# Design review: a minibinder for a DinB superfamily protein

The starting design is an 83-residue helical minibinder that meets its target, a DinB superfamily protein from the Bacteroidota/Chlorobiota group, through helix 2, helix 4 and its loops. Every structure here is model-generated, and every binding effect is predicted from those structures rather than measured.

Target: MNTDTLVASLKDMLLKPNAHVTFADAVKKLPEELRGVVPPDMPYSIWQLVEHIRLTQYDILDFSRNPDYKEMEWPKDYWPKETAPENDAAWKHSVEQVNKDLHTFISLLEKSKDLFAPFPHGDGQHLFREAVLLLDHTSYHTGEIVAVRRMYSAKRCCCSITPAITLVRS

Starting design: MSAAERLRALSPEEREAVKARLREQLREAKAMFAPGLSPEEFYELMREGRLLGEMSAGTRGYQRFKDELFALPPEEALELISQ

Folding the sequences together gives this model.
């Protein structure tokens, strides 16, 4: 299998809804009032998940292309403190930036002659590993966005914004 | 070099600086991911890899934090969380 075939497969997994919806689809037409809702027994809102995806994707991208990469500090550099976007422009900017940085990362894949060459500034990591990490991390958190969105998608519910979960008898 | 080897090689002042940074990271993480847990409960969930935010934290920054925290004796780590 040559590099072009590997890159084509990685792009397919990163850009298309194969096993689940993409990040873009998960946030598409999300009701504005749901952006900052923190569900019971979950530690974050959809806004915090969007920002976490953006920040972690940026970290992966920066590590993959910057020989002067500086390690980010967990949790503050990977998570926002705010539960909701400041305004609609901040929301749109973050969603657009996730897509923009994803395509920048794909450009690295397309230009690479060897996906398995370790980064000189790394500790054995290479671009193929970073591509799989990006896919894995974004897919995990996209699933959480979908779950929160489903909790509040009671279209026929006459109630306020509350989870559509019913009590389960033991 | 392991996180434990790095910590042992530090001067007392350098070691205290690492612990001060870890204390702040732990305060921030507990406030965000486990505000209602005791220090012992929070530490145990992290050690077991069952803290929800931990499972989703991702990358090099998280791995460095974990390695440094668990290179400390448990009593010392719990003291940092209890602050």
């Amino acid at each position: 299998m040559n590099t072009d075939t590997l890159v084509a497969s990685l792009k397919d997994m990163l850009l298309k809804p194969n096993a689940h919806v993409t990040f873009a689809d998960a946030v598409k037409k999300l009701p504005e009032e749901l952006r900052g809702v923190v569900p019971p027994d979950m530690p974050y809102s959809i806004w915090q998940l969007v920002e976490h995806i953006r920040l972690t994707q940026y970290d992966i991208l920066d590590f993959s292309r910057n020989p002067d990469y500086k390690e980010m500090e967990w949790p503050k550099d990977y998570w926002p403190k705010e539960t909701a976007p400041e305004n609609d422009a901040a929301w749109k900017h973050s969603v657009e930036q996730v897509n923009k940085d994803l395509h920048t990362f794909i450009s690295l894949l397309e230009k690479s002659k060897d996906l398995f060459a370790p980064f000189p500034h790394g500790d054995g990591q290479h671009l193929f590993r970073e591509a799989v990490l990006l896919l894995d991390h974004t897919s995990y958190h996209t699933g959480e966005i979908v779950a929160v969105r489903r909790m509040y998608s009671a279209k026929r519910c006459c109630c306020s914004i509350t989870p559509a979960i019913t009590l389960v008898r033991s | 070099m392991s996180a434990a080897e790095r910590l042992r090689a530090l001067s007392p002042e350098e070691r205290e600086a690492v612990k001060a940074r870890l204390r702040e990271q732990l305060r921030e993480a507990k406030a965000m991911f486990a505000p209602g847990l005791s220090p012992e409960e929070f530490y145990e969930l992290m050690r077991e890899g069952r803290l929800l935010g931990e499972m989703s934290a991702g990358t090099r920054g998280y791995q460095r934090f974990k390695d440094e925290l668990f290179a400390l004796p448990p009593e010392e780590a719990l003291e940092l969380i209890s602050q």

Binder A29, F33, A57, Y62 and F65 gather around W74 on a target loop. The binder's central loop, leading into helix 4, reaches target H52, H137 and H141, while binder R64 forms a salt bridge with target E71. Each round mutates the incumbent, the best design so far, and is judged against it.

## Helix 2 and the surrounding contacts

The first round combines E28S, M55K and Y62I. Binder E28 rests on target P75 near the like-charged E73, M55 grazes target Y140, and Y62 lies against W74. The modeled trio appears to impair binding and is dropped. S28 and I62 still meet P75 and W74, and K55 brushes target R129, but the binder sits differently, so no single cause stands out.

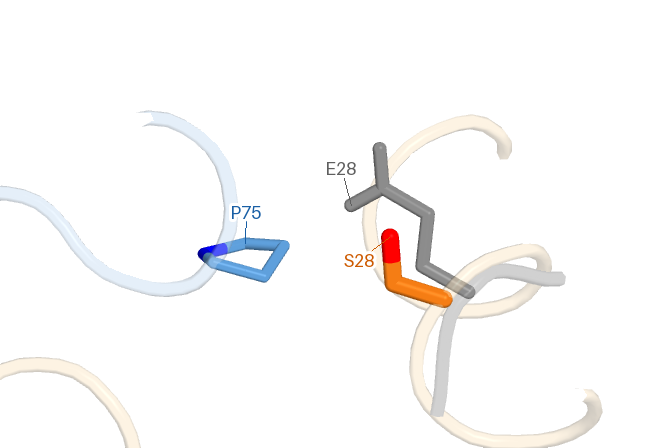
E28S near target P75, with the old binder overlaid on the new pose; old side chains are gray, new ones orange and target residues blue. Each close-up shows one of several predicted models, with close polar atoms joined by dashes; only those that persist from model to model count as bonds in the text.

F33I changes a binder loop residue that touches target P43, Y44, W74 and W79. Assuming the binder acquires it, the complex is predicted to be less stable, so F33 stays. I33 holds no lasting contact, probably because it lacks the ring's reach.

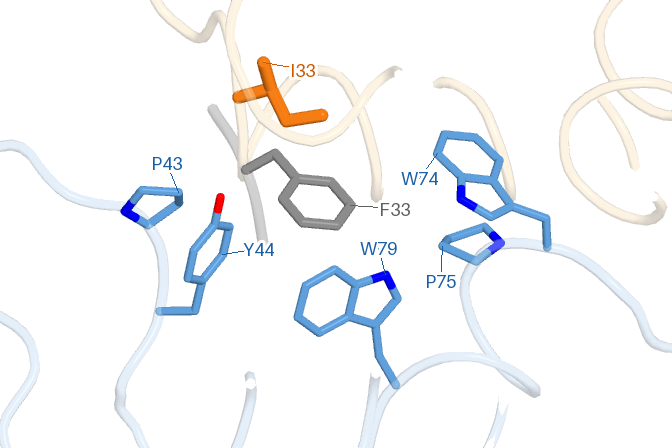
F33I with target P43, Y44, W74, P75 and W79.

A57M lengthens a central-loop side chain that sits against target W74. The predicted binding outcome, compared with the incumbent, is a wash, and A57 is retained. M57 meets target H137 and H141 instead, apparently trading one contact surface for another.

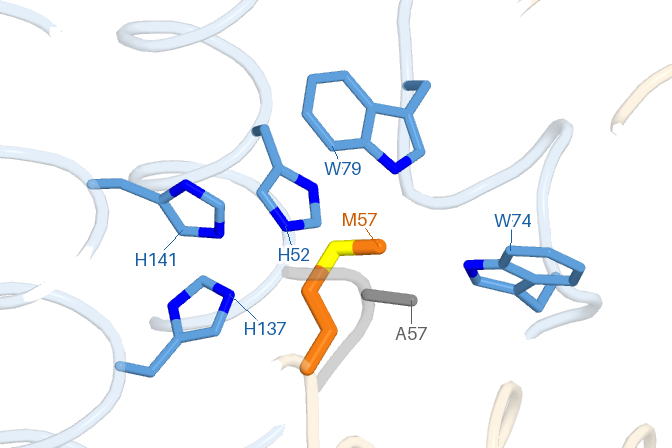
A57M with target H52, W74, W79, H137 and H141.

## The central loop and the start of helix 4

Next come G53W, T59K and R64H. Binder G53 skims target Y44, T59 touches target T56 and hydrogen-bonds to Y78, and R64 pairs with E71. Introduced together, they are a predicted setback for binding and are discarded. W53 reaches target D41, M42 and P43, K59 hydrogen-bonds to H52 and H137 instead of Y78, and H64 replaces the salt bridge with a hydrogen bond. The added contacts may not repay the cost of fitting bulkier residues into the loop.

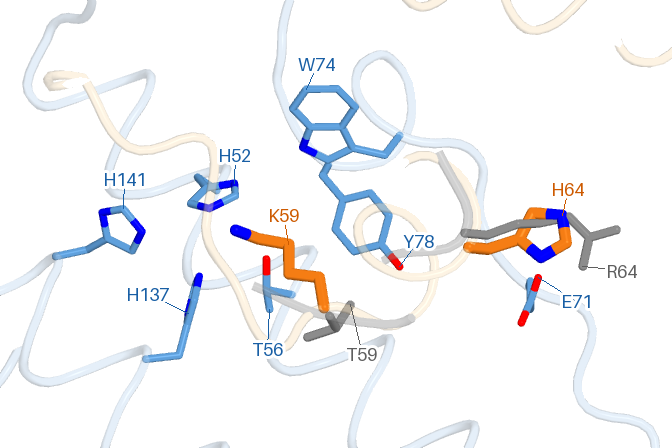
T59K and R64H with target H52, T56, E71, W74, Y78, H137 and H141.

Another round pairs G58H with T59K. Binder G58 lies at the edge of target L133 and H137, and T59 engages T56 and Y78. The predicted binding verdict: worsened, leaving the incumbent in place. H58 hydrogen-bonds to target D59 and touches F63, but K59 finds no stable partner and binder G61 loses its backbone bond to Y78. Both rounds containing K59 lose, which casts suspicion on it without isolating it.

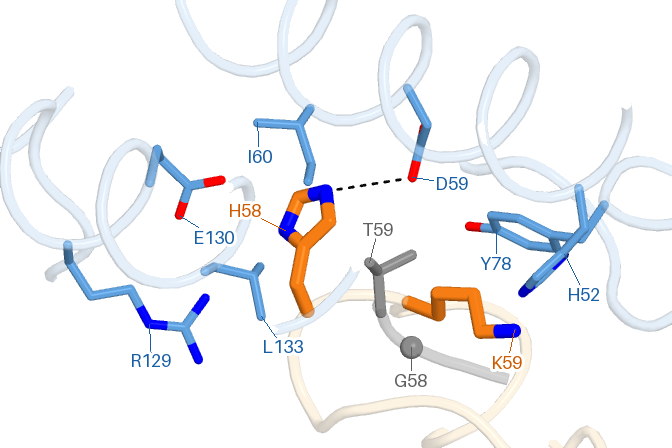
T59K and G58H with target H52, D59, I60, Y78, R129, E130 and L133.

## The face toward target E73, W74 and P75

Q25M replaces a helix 2 amide that leans on target E73 and hydrogen-bonds to the W74 backbone. Taken on its own, it appears to disfavor binding in the model and is not kept. M25 only brushes W74 and P75. Methionine cannot donate the amide's hydrogen bond, a likely source of the loss.

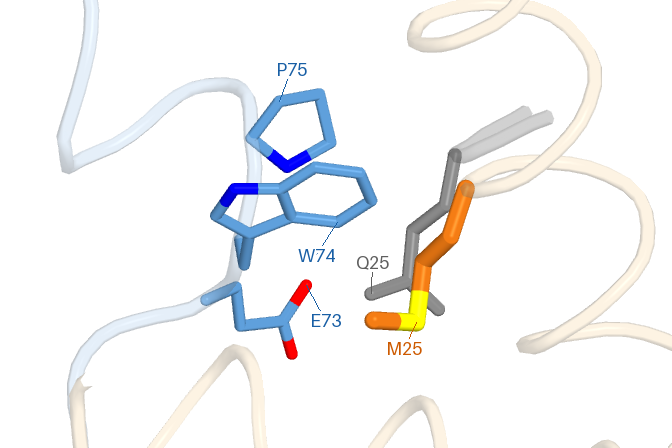
Q25M with target E73, W74 and P75.

G53V and G61V add branched side chains where binder G53 skims target Y44 and the G61 backbone bonds to target Y78. The modeled pair appears to weaken binding, so both glycines remain. V53 has no persistent contact, and V61 touches target E71 but loses the Y78 bond. Valine may crowd a backbone that needs to approach closely.

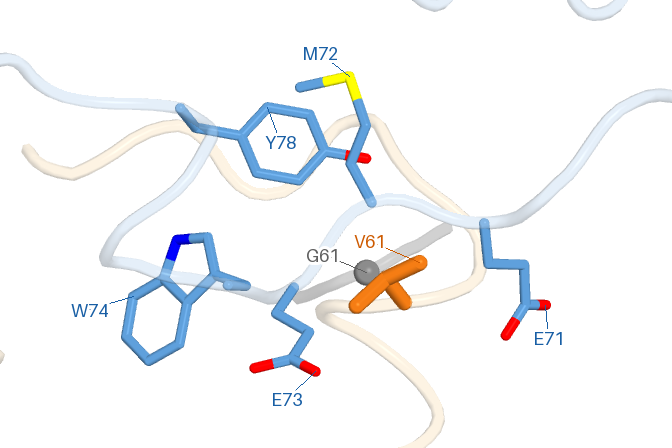
G61V with target E71, M72, E73, W74 and Y78.

E28R and A29I alter helix 2 neighbors that rest on target P75 and W74, respectively. With both, the complex is expected to be far less stable, and they are rejected. The model cannot place this binder reliably, so there are no contacts to interpret. Crowding of W74 by isoleucine is one possibility.

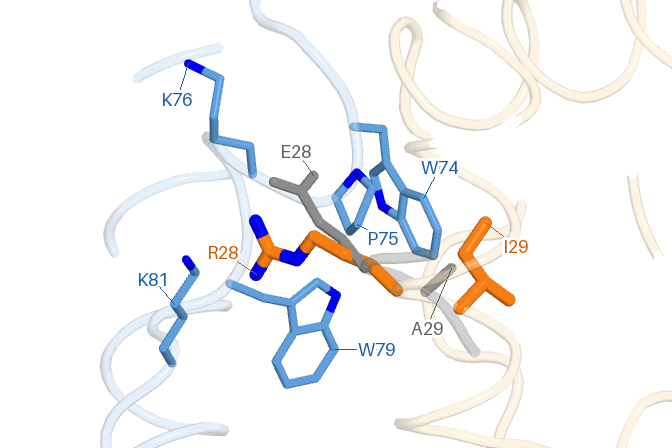
E28R and A29I with target W74, P75, K76, W79 and K81.

The next round tries E28I and M55Y, with binder E28 again on P75 near E73, and M55 at the fringe of target Y140. The predicted binding outcome is a gain, and this design becomes the incumbent. I28 keeps the P75 contact, while Y55 has no consistent partner. Binder G58 gains a backbone bond to target R129, and F33 leaves P43 and Y44. Isoleucine plausibly suits the proline ring while removing charge repulsion. Serine and arginine also removed the acid, yet appeared in losing combinations, so the credit remains uncertain.

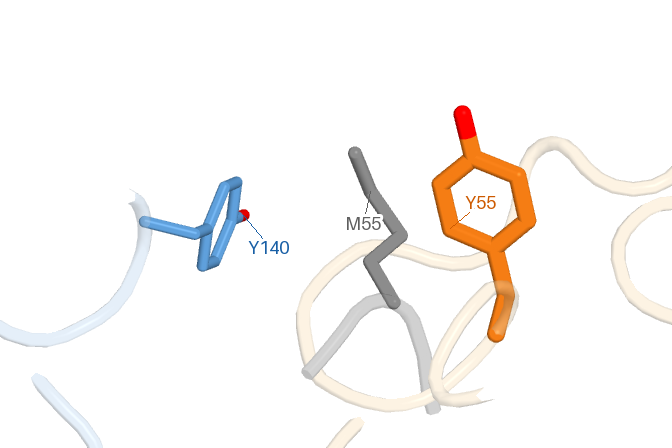
M55Y with target Y140.

F33S puts a small polar residue in place of the binder ring that now touches target W74 and W79. Introduced into this binder, it is a large predicted setback and is dropped. No trustworthy pose emerges. Together with F33I, this suggests that the ring helps seat the binder or support its fold.

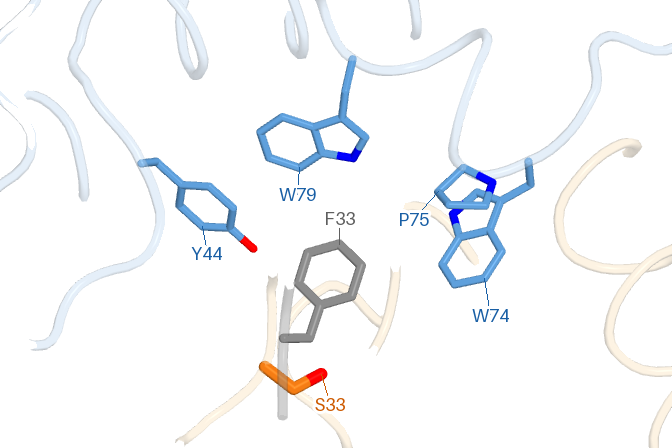
F33S with target Y44, W74, P75 and W79.

Q25N, M46F and E54S arrive together. Binder Q25 touches target E73 and P75 and bonds to the W74 backbone, M46 on helix 3 has no regular contact, and E54 grazes W74. The predicted binding verdict: improved, and all three carry forward. N25 hydrogen-bonds to E73 and the target K76 backbone, and N25, F46 and S54 all touch W74, although binder T59 loses its Y78 bond. Fuller enclosure of the tryptophan and the amide's new bonds could both contribute.

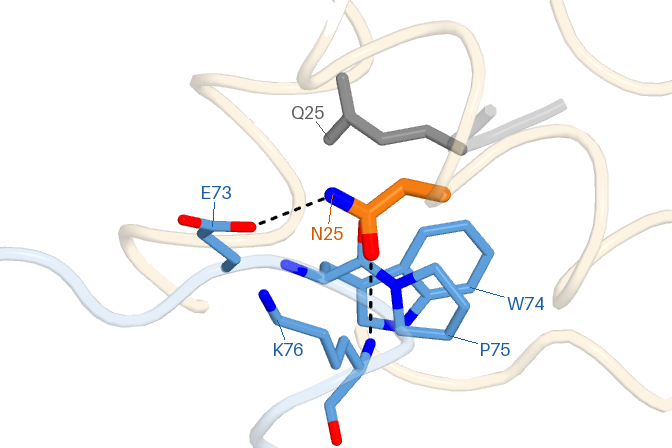
Q25N with target E73, W74, P75 and K76.

## Helix 4 and the binder loops

Y62F and R64M change the binder residues that lie against target W74 and form a salt bridge with E71, respectively. Taken as a pair, they appear binding-neutral in the model and are not adopted. F62 keeps the W74 contact, M64 rests against E71, and binder S54, Y55 and T59 gain hydrogen bonds. The hydroxyl and salt bridge may be dispensable, or those new bonds may offset their loss.

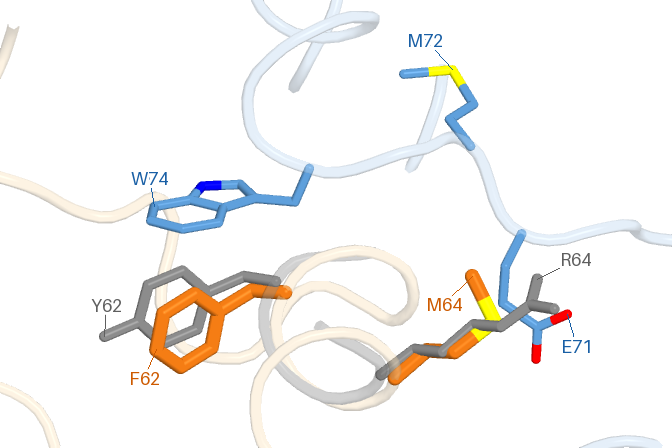
Y62F and R64M with target E71, M72 and W74.

A34P changes a binder loop residue with no sustained target contact. The modeled mutation appears to enhance binding and joins the incumbent. P34 makes no steady contact either, but binder M32 gains target P75, and S54 moves from W74 to Y140 and H141. Proline may restrict the loop to a helpful shape. Binder F33 loses W74 and W79, so its earlier value may not lie in those contacts alone.

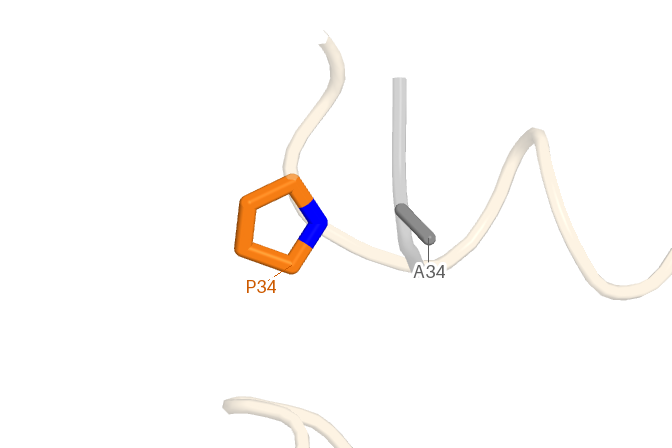
A34P, with the old binder overlaid on the new pose and no target residue close enough to draw.

S54V, S56E and F65I follow. Binder S54 touches target Y140 and hydrogen-bonds to H141, S56 bonds to H52 and H137, and F65 lies against W74. Assuming all three, the complex is predicted to be much less stable, and the incumbent stands. V54, E56 and I65 all touch W74, but the H141 and H137 bonds disappear, as does binder N25's bond to K76. Disrupted hydrogen bonding and the missing ring are both plausible causes.

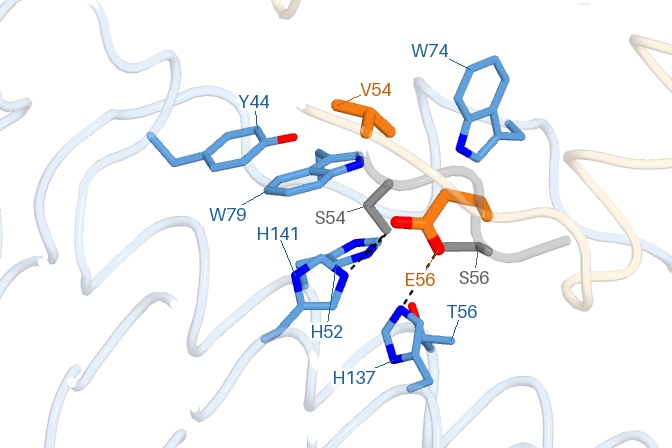
S56E and S54V with target Y44, H52, T56, W74, W79, H137 and H141.

F65L alone replaces that helix 4 ring against target W74. The predicted binding outcome is a large loss, so F65 stays. L65 still touches W74, but the binder shifts, pulling N25 off W74 and S54 off Y140. As the isoleucine round also hints, an aliphatic side chain seems a poor substitute for this flat aromatic surface.

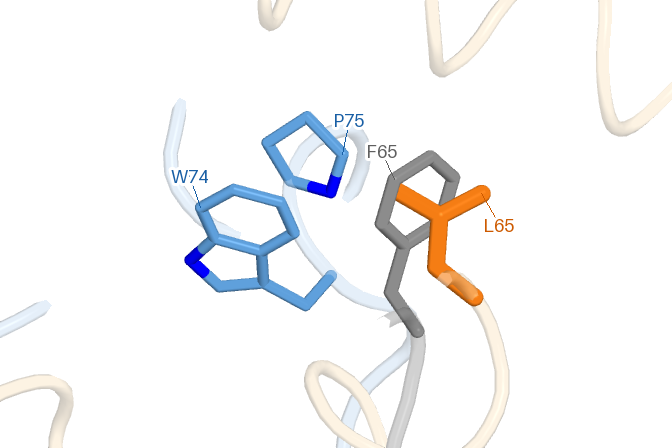
F65L with target W74 and P75.

## The interface as a whole

The best design carries Q25N, E28I, A34P, M46F, E54S and M55Y. Its interface is confidently modeled, and it is predicted to bind far better than the start.

Final design: MSAAERLRALSPEEREAVKARLRENLRIAKAMFPPGLSPEEFYELFREGRLLGSYSAGTRGYQRFKDELFALPPEEALELISQ

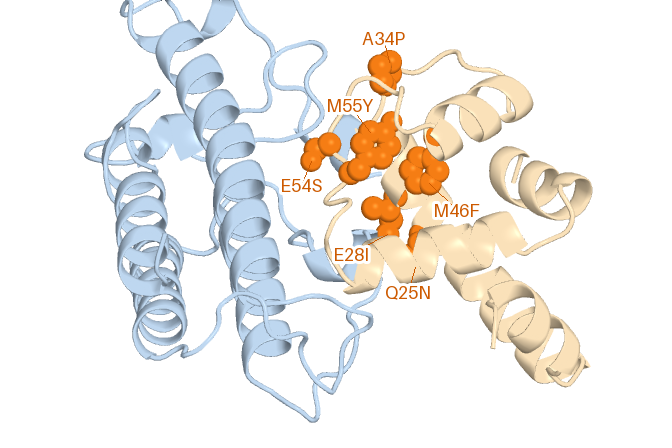
The final complex, with the target pale blue, the binder pale orange and side chains that differ from the start as orange spheres.

The predictions favor surrounding target W74 with aromatic residues at binder positions 46, 62 and especially 65, with a small alanine at 29. Along target E73 to K76, they favor a hydrogen-bonding amide at binder 25 and, more tentatively, a hydrophobic side chain at 28. Binder F33 followed by proline is preferred, perhaps for loop shape.

In the central loop, the favored design uses serines at binder 54 and 56 to reach the target histidines, and threonine at 59 against target Y78. Binder R60 and R64 complement target E71, with R60 also reaching D123, although the charge at 64 may be optional.

The predictions argue against replacing binder F33 or F65 with nonaromatic residues, or removing the amide at 25. On weaker evidence from combined mutations, they also discourage lysine at 59, glutamate at 56 and added bulk at glycines 53, 58 and 61.